# Side-chain swaps in a nanobody modelled against ArcR

A helical methionine, touched by four binder side chains in the starting model, marked this site on the target, the crp-type helix-turn-helix domain of the *Staphylococcus aureus* transcriptional regulator ArcR. The binder was a nanobody (VHH). All structures and effects on binding described here were computed, and none was measured in a laboratory.

Target sequence: KFAKDRIIKLICHLCQTVGYDQDEFYEIKQFLTIQLMSDMAGISRETAGHIIHELKDEKLVVKDHKNWLVSKHL

Starting nanobody: QWQLVESGGGLVQAGGSLRLSCTASGFTDDIYFIGWYRQTAGNEREWVALITARGTIHYADSVKGRFTISRDNAKNTVYLQMNSLKPEDTAVYYCTAEAVSSSPDGWARYWGQGTPVTVSS

Here is the predicted structure of the unmutated complex.
């Protein structure tokens, strides 16, 4: 719960600072990895991976080709 | 007082090389990653490369195989070695860093002033 909120805040931060606004979603380049997310959020890589899997299941984020696509409803 | 200071830009012929430097100073806390973006007139900034605190390196497809990012921790400096330069690489190159911050979320994004690179035919 706390960890999921931290990952969501991190993704939103990156969308606003370096994301590309693609009208219906934000795009973040491939540099964003599970390991980097876990380091910045202060959680284990395993926990970050589970959270990202949940967000993908909810259709809030998707890895498309080399980039992350992030729903504006996140 | 934080600072990102870029150097190494200039004019070079196609096929040539340049090395950009970015020195970070005034950071008392850890940097999560440091890297490079570039921008041409009328366009959004384009990500080029970055290196994380763990040493993991990522490149944009357009520069992979031609550019090399590296870090000298003793000098707190990141380098971008740009080889086989093309006219399409002409841009202002910006150093950027994501660092620990006292802000409520704990993250802050920093940018350098930019260093121009011109690659002539």
């Amino acid at each position: 719960k706390f960890a999921k909120d931290r990952i969501i805040k991190l993704i939103c931060h990156l969308c606003q600072t370096v994301g590309y606004d693609q009208d219906e979603f934000y795009e973040i380049k491939q540099f964003l990895t599970i390991q980097l997310m876990s380091d910045m959020a202060g959680i284990s890589r395993e926990t970050a991976g589970h959270i990202i899997h949940e967000l993908k299941d909810e259709k809030l984020v998707v890895k498309d080709h080399k980039n992350w696509l992030v729903s504006k409803h996140l | 007082q934080w600072q990102l200071v870029e150097s190494g830009g200039g004019l070079v012929q196609a096929g040539g090389s340049l090395r950009l430097s970015c020195t970070a100073s005034g950071f008392t806390d850890d940097i999560y990653f440091i890297g490079w973006y570039r921008q041409t007139a009328g366009n959004e900034r384009e990500w080029v490369a970055l290196i994380t605190a763990r040493g993991t390196i990522h490149y944009a497809d357009s520069v992979k195989g031609r550019f090399t990012i590296s870090r000298d921790n003793a000098k707190n400096t990141v380098y971008l070695q740009m080889n086989s330069l093309k006219p399409e690489d002409t841009a202002v190159y910006y150093c950027t860093a994501e660092a620990v911050s006292s802000s409520p979320d704990g993250w802050a994004r920093y940018w350098g002033q930019g260093t121009p690179v011109t690659v002539s035919s």

Residues are numbered sequentially along each chain, without an antibody numbering scheme. Each round altered the working design, meaning the best variant so far, and was judged against it.

## Round 1: E98R and W107I

Together, the CDR3 swaps E98R and W107I were predicted to destabilize the complex severely and were dropped. Binder Glu98 had hydrogen-bonded to target His13 and touched that methionine, Met40. Binder Trp107 had lain against target Arg6, Lys9, Leu10, His13 and Met40, hydrogen-bonding to the Met40 backbone. The variant could not be placed reliably, and neither swap could be blamed alone.

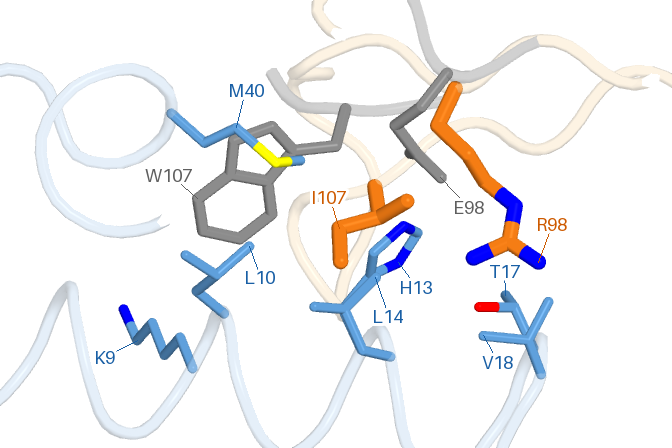
E98R and W107I near target Leu10, His13 and Met40, with old side chains gray, new ones orange and target residues blue. These views use one predicted model apiece and draw its polar contacts as dashes; the text counts only contacts that most of the models share.

## Round 2: F33W and W107Q

With F33W in CDR1 and W107Q in CDR3, predicted affinity was far lower, so the starting design stayed. The nanobody shifted, and its position 33 traded target Met40 for Phe31 while keeping Leu36. Binder Gln107 only grazed target Phe31 and Thr33, probably a poor substitute for the broad indole ring.

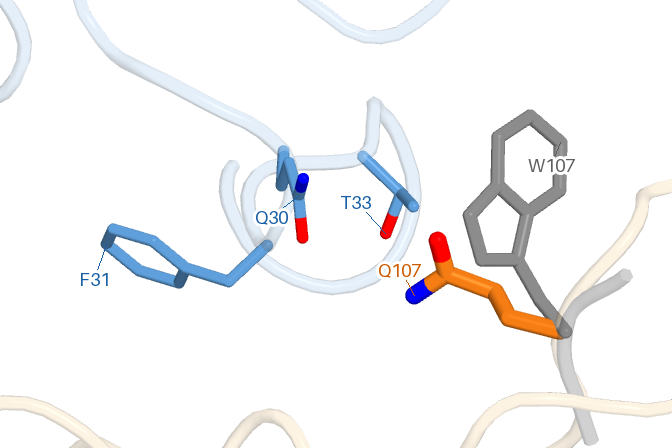
W107Q with target Gln30, Phe31 and Thr33.

## Round 3: D29G and D105S

Pairing D29G in CDR1 with D105S in CDR3 was predicted to boost binding, and both entered the working design. The contacts did not explain this: binder position 29 had no steady partner before or after, and position 105 kept its backbone hydrogen bond to target Arg6. Either swap may have contributed.

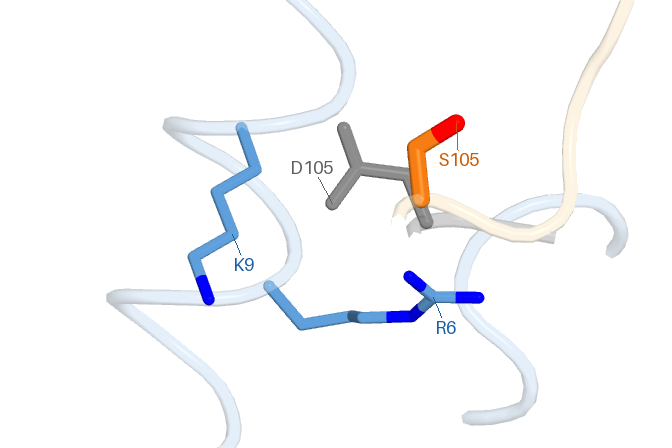
D105S beside target Arg6 and Lys9.

## Round 4: F33Y

The CDR1 swap F33Y was predicted to stabilize the complex and was carried forward. The ring stayed against target Leu36 but left Met40, and binder Arg54 and Arg109 each lost some packing. These losses did not account for the gain, though the added hydroxyl may have suited a partly polar environment.

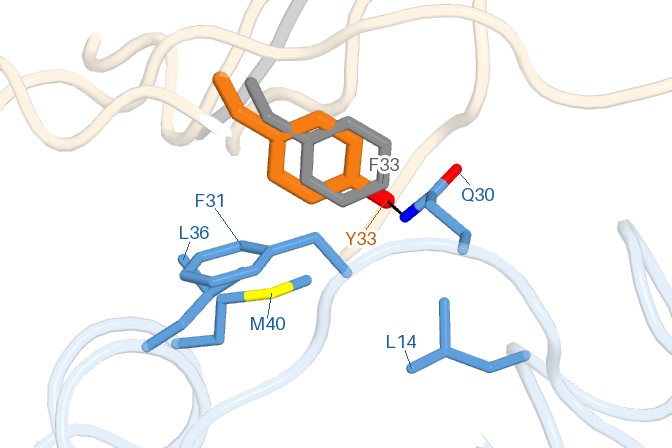
F33Y among target Gln30, Phe31, Leu36 and Met40.

## Round 5: R109G

R109G, in CDR3, was expected to hurt badly and was not kept. Arginine had rested on target Val18, whereas glycine merely brushed His13. The nanobody shifted, forming other contacts but lifting its Tyr32 and Tyr33 off target Met40 and Leu36. Removing the long side chain may have cost the loop a brace.

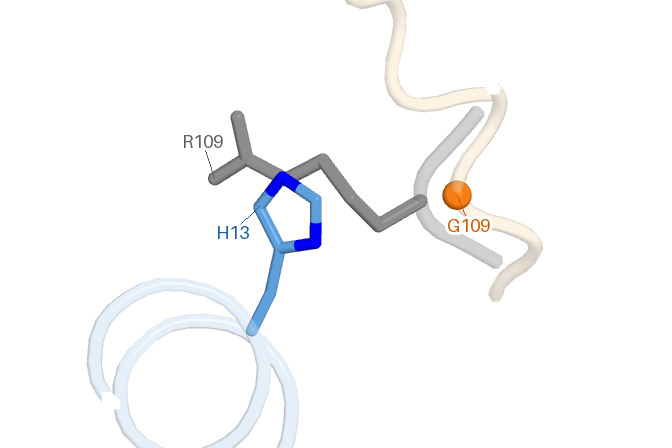
R109G near target His13.

## Round 6: E98R

On its own, E98R was predicted to diminish binding greatly and was discarded. Glutamate had contacted target His13 and Met40, while the arginine variant had no dependable placement. A longer, positive side chain cannot accept a hydrogen bond from histidine as a carboxylate can, which may explain the loss.

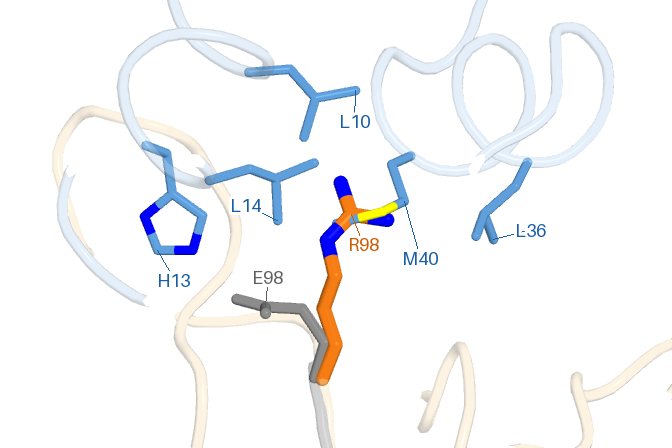
E98R with target His13, Leu14 and Met40.

## Round 7: E98Q and W107E

Predicted affinity was much lower for E98Q with W107E, and neither was retained. The nanobody docked differently. Its Gln98 still hydrogen-bonded to target His13 but lost Met40, and its Glu107 found no lasting partner. A carboxylate seemed ill suited to the nonpolar surface that tryptophan had covered, although the two effects were not separated.

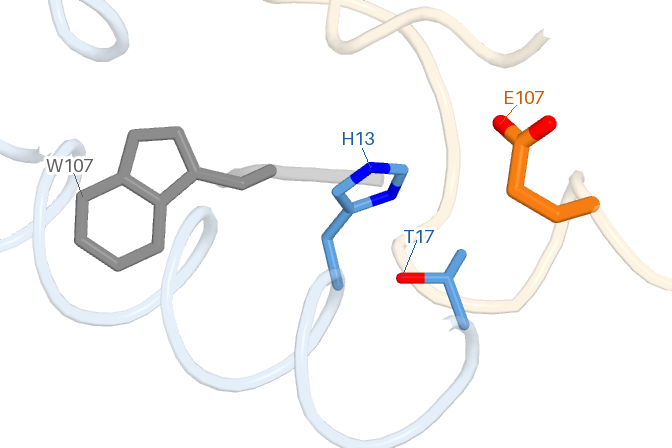
W107E with target His13 and Thr17.

## Round 8: R54Y

In CDR2, R54Y was predicted to destabilize the complex strongly, so arginine remained. It had touched target Gln35 and formed a salt bridge with Asp39. Tyrosine lay against Asp39 but had no charge to pair with it, and binder His58 lost contact with target Phe31.

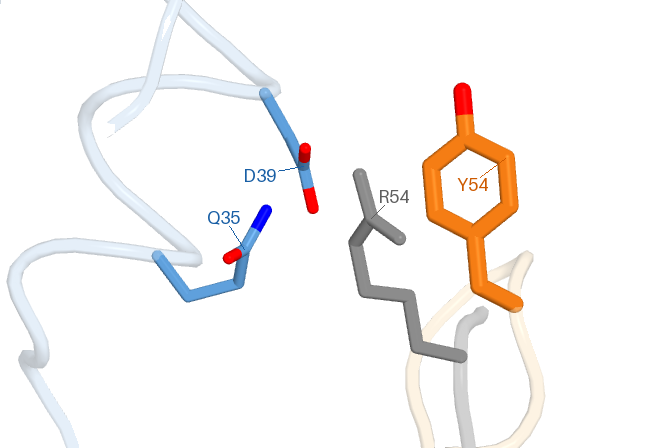
R54Y beside target Gln35 and Asp39.

## Round 9: Y32T and H58Y

Y32T in CDR1 and H58Y in CDR2 were jointly expected to hurt a great deal and were set aside. Binder Tyr32 had contacted target Asp39 and Met40, whereas threonine scarcely reached Met40. Binder position 58 left target Phe31 for Thr33 and Leu36, hydrogen-bonding to the Leu36 backbone, while binder Tyr33 lost its hold on Leu36. The new contacts apparently did not make up for the old.

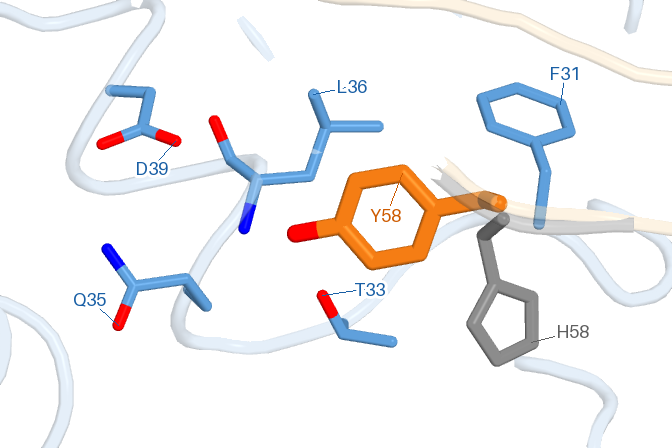
H58Y among target Phe31, Thr33 and Leu36.

## Round 10: Y33K and R54H

Combining Y33K with R54H was predicted to diminish binding sharply, leaving the working design as it was. The swaps removed the binder ring that met target Leu36 and the arginine paired with target Asp39. No trustworthy arrangement emerged. Charged lysine beside leucine and mostly neutral histidine beside aspartate were both plausible causes.

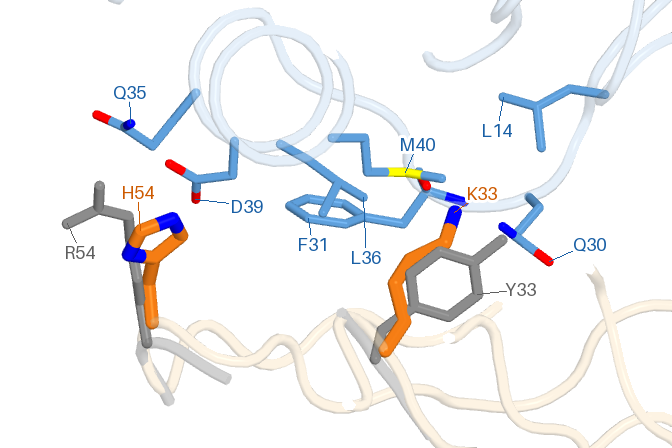
Y33K and R54H with target Phe31, Gln35, Leu36 and Asp39.

## Round 11: W107V

W107V alone gave far lower predicted affinity and was rejected. Tryptophan had spanned the target from Arg6, Lys9, Leu10 and His13 across to Met40, but with valine the nanobody's position was uncertain. Valine was probably too small for that span, and its side chain cannot donate a hydrogen bond to the Met40 backbone.

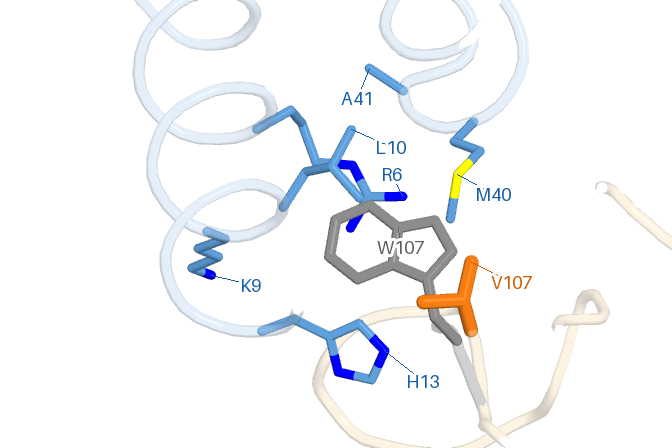
W107V among target Arg6, Lys9, Leu10, His13 and Met40.

## Round 12: R54T

A large loss of binding was predicted for R54T, which was not adopted. The short threonine made no consistent contact, giving up target Gln35 and Asp39, and binder His58 again left target Phe31. With both a bulky and a small neutral residue faring poorly here, the salt bridge was probably what mattered.

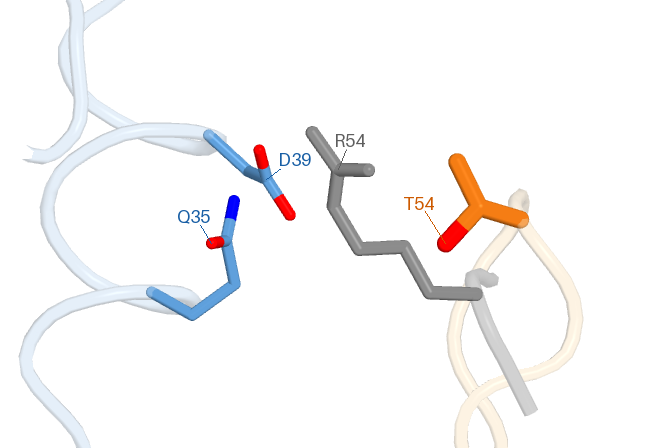
R54T with target Gln35 and Asp39.

## Round 13: Y32F

Y32F left predicted affinity essentially unchanged, and the working design kept tyrosine. Phenylalanine met the same target residues, Asp39 and Met40, suggesting that the ring supplied this CDR1 contact and the hydroxyl added little.

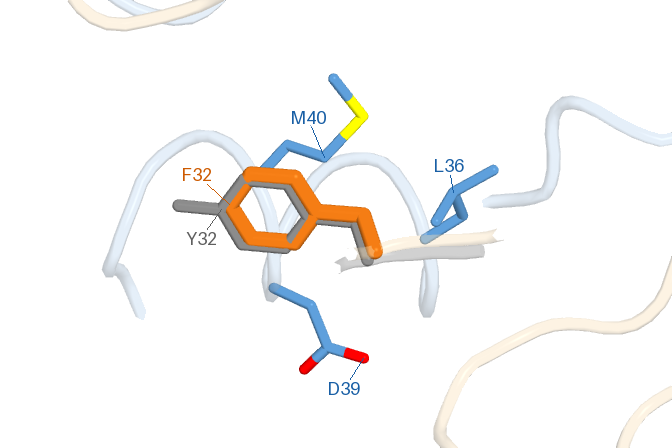
Y32F beside target Leu36, Asp39 and Met40.

## Round 14: H58I and E98Y

H58I together with E98Y was predicted to destabilize the complex greatly, and both were dropped. Binder His58 had leaned on target Phe31, and binder Glu98 had hydrogen-bonded to target His13. The variant's contacts were too uncertain to interpret, although another bulky replacement for glutamate recalled round 6.

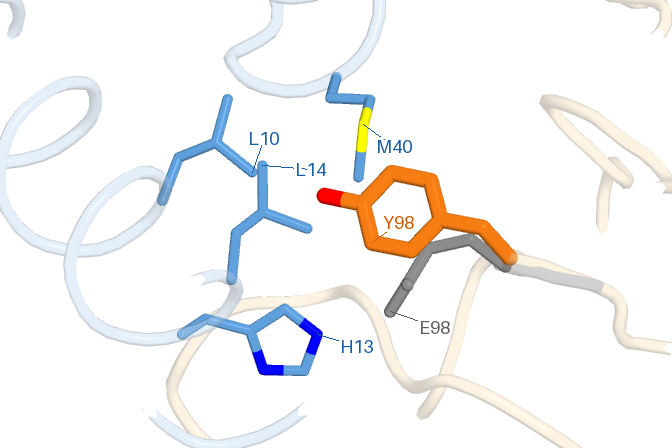
E98Y near target Leu10, His13, Leu14 and Met40.

## Round 15: L50A

Predicted affinity was higher with L50A in CDR2, and the swap joined the working design. Alanine still touched target Phe31, as leucine had, and binder Tyr33 and Thr52 now reached that ring too. Binder Arg109 also regained target Thr17. The smaller side chain may have let its neighbours close around Phe31.

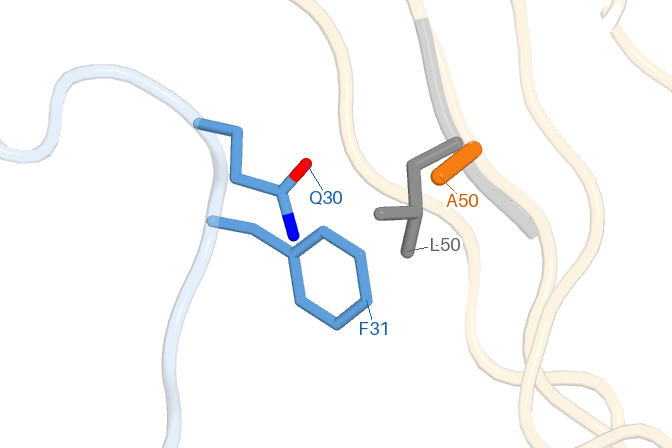
L50A beside target Gln30 and Phe31.

## Round 16: Y32L and H58W

The pair Y32L and H58W was expected to hurt severely and went no further. Binder Tyr32 and His58 had touched target Met40 and Phe31, respectively, and their replacements yielded no reliable docking. Loss of the flat ring at 32, crowding at 58, or both could have been responsible.

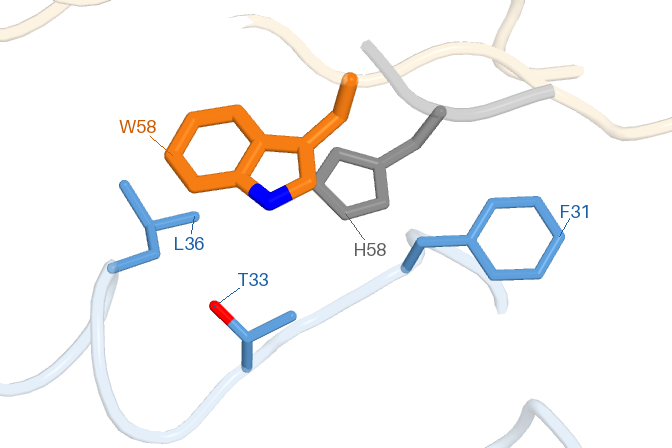
H58W with target Phe31, Thr33 and Leu36.

## Round 17: R109F

R109F was predicted to diminish binding steeply, so arginine was retained. It had lain along target Thr17 and Val18 and hydrogen-bonded to Gln30. Phenylalanine instead met target Lys9, Leu10 and His13 in a different binding arrangement. Taken with R109G, this suggested that arginine's reach and polar tip helped orient the nanobody.

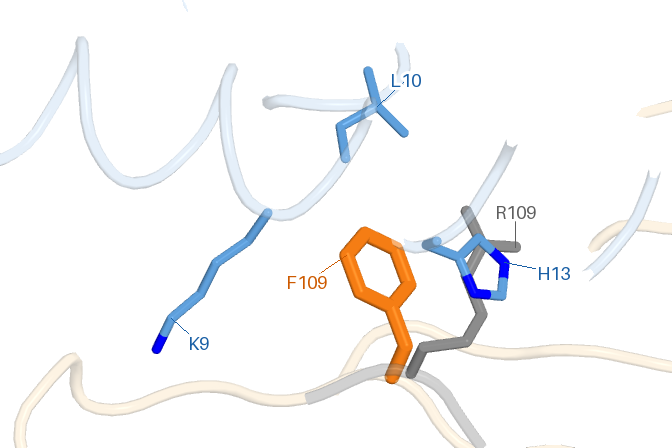
R109F near target Lys9, Leu10 and His13.

## The final design and what the target favors

The best variant was the one from round 15, carrying D29G, F33Y, L50A and D105S. Its interface was modelled with confidence, and its predicted affinity was far higher than that of the starting nanobody.

Final nanobody: QWQLVESGGGLVQAGGSLRLSCTASGFTGDIYYIGWYRQTAGNEREWVAAITARGTIHYADSVKGRFTISRDNAKNTVYLQMNSLKPEDTAVYYCTAEAVSSSPSGWARYWGQGTPVTVSS

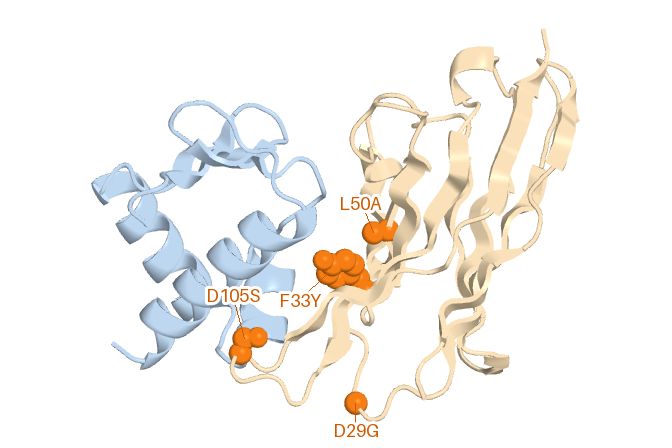
The whole final complex, with the target pale blue, the binder pale orange and the side chains that differ from the start as orange spheres.

Around target His13 and Met40, the predictions favored a binder with tryptophan at 107 and glutamate at 98, combining broad packing with hydrogen bonds. Either tyrosine or phenylalanine served at binder position 32. Arginine was preferred at 54, for its salt bridge to target Asp39, and at 109, where it reached target Thr17, Val18 and Gln30.

Near target Phe31, the favored binder had a small alanine at 50 and a tyrosine at 33, which in the final model also touched target Leu36 and hydrogen-bonded to Gln30. The binder's framework added contacts that were never varied, including Trp47 against target Phe31 and Asp61 paired with target Lys66.

The predictions argued against shrinking binder Trp107, reversing the charge of Glu98, or putting neutral residues in place of Arg54 or Arg109. Replacing binder His58 or removing the ring at 32 also fared poorly, but only in paired swaps, so those preferences were less certain.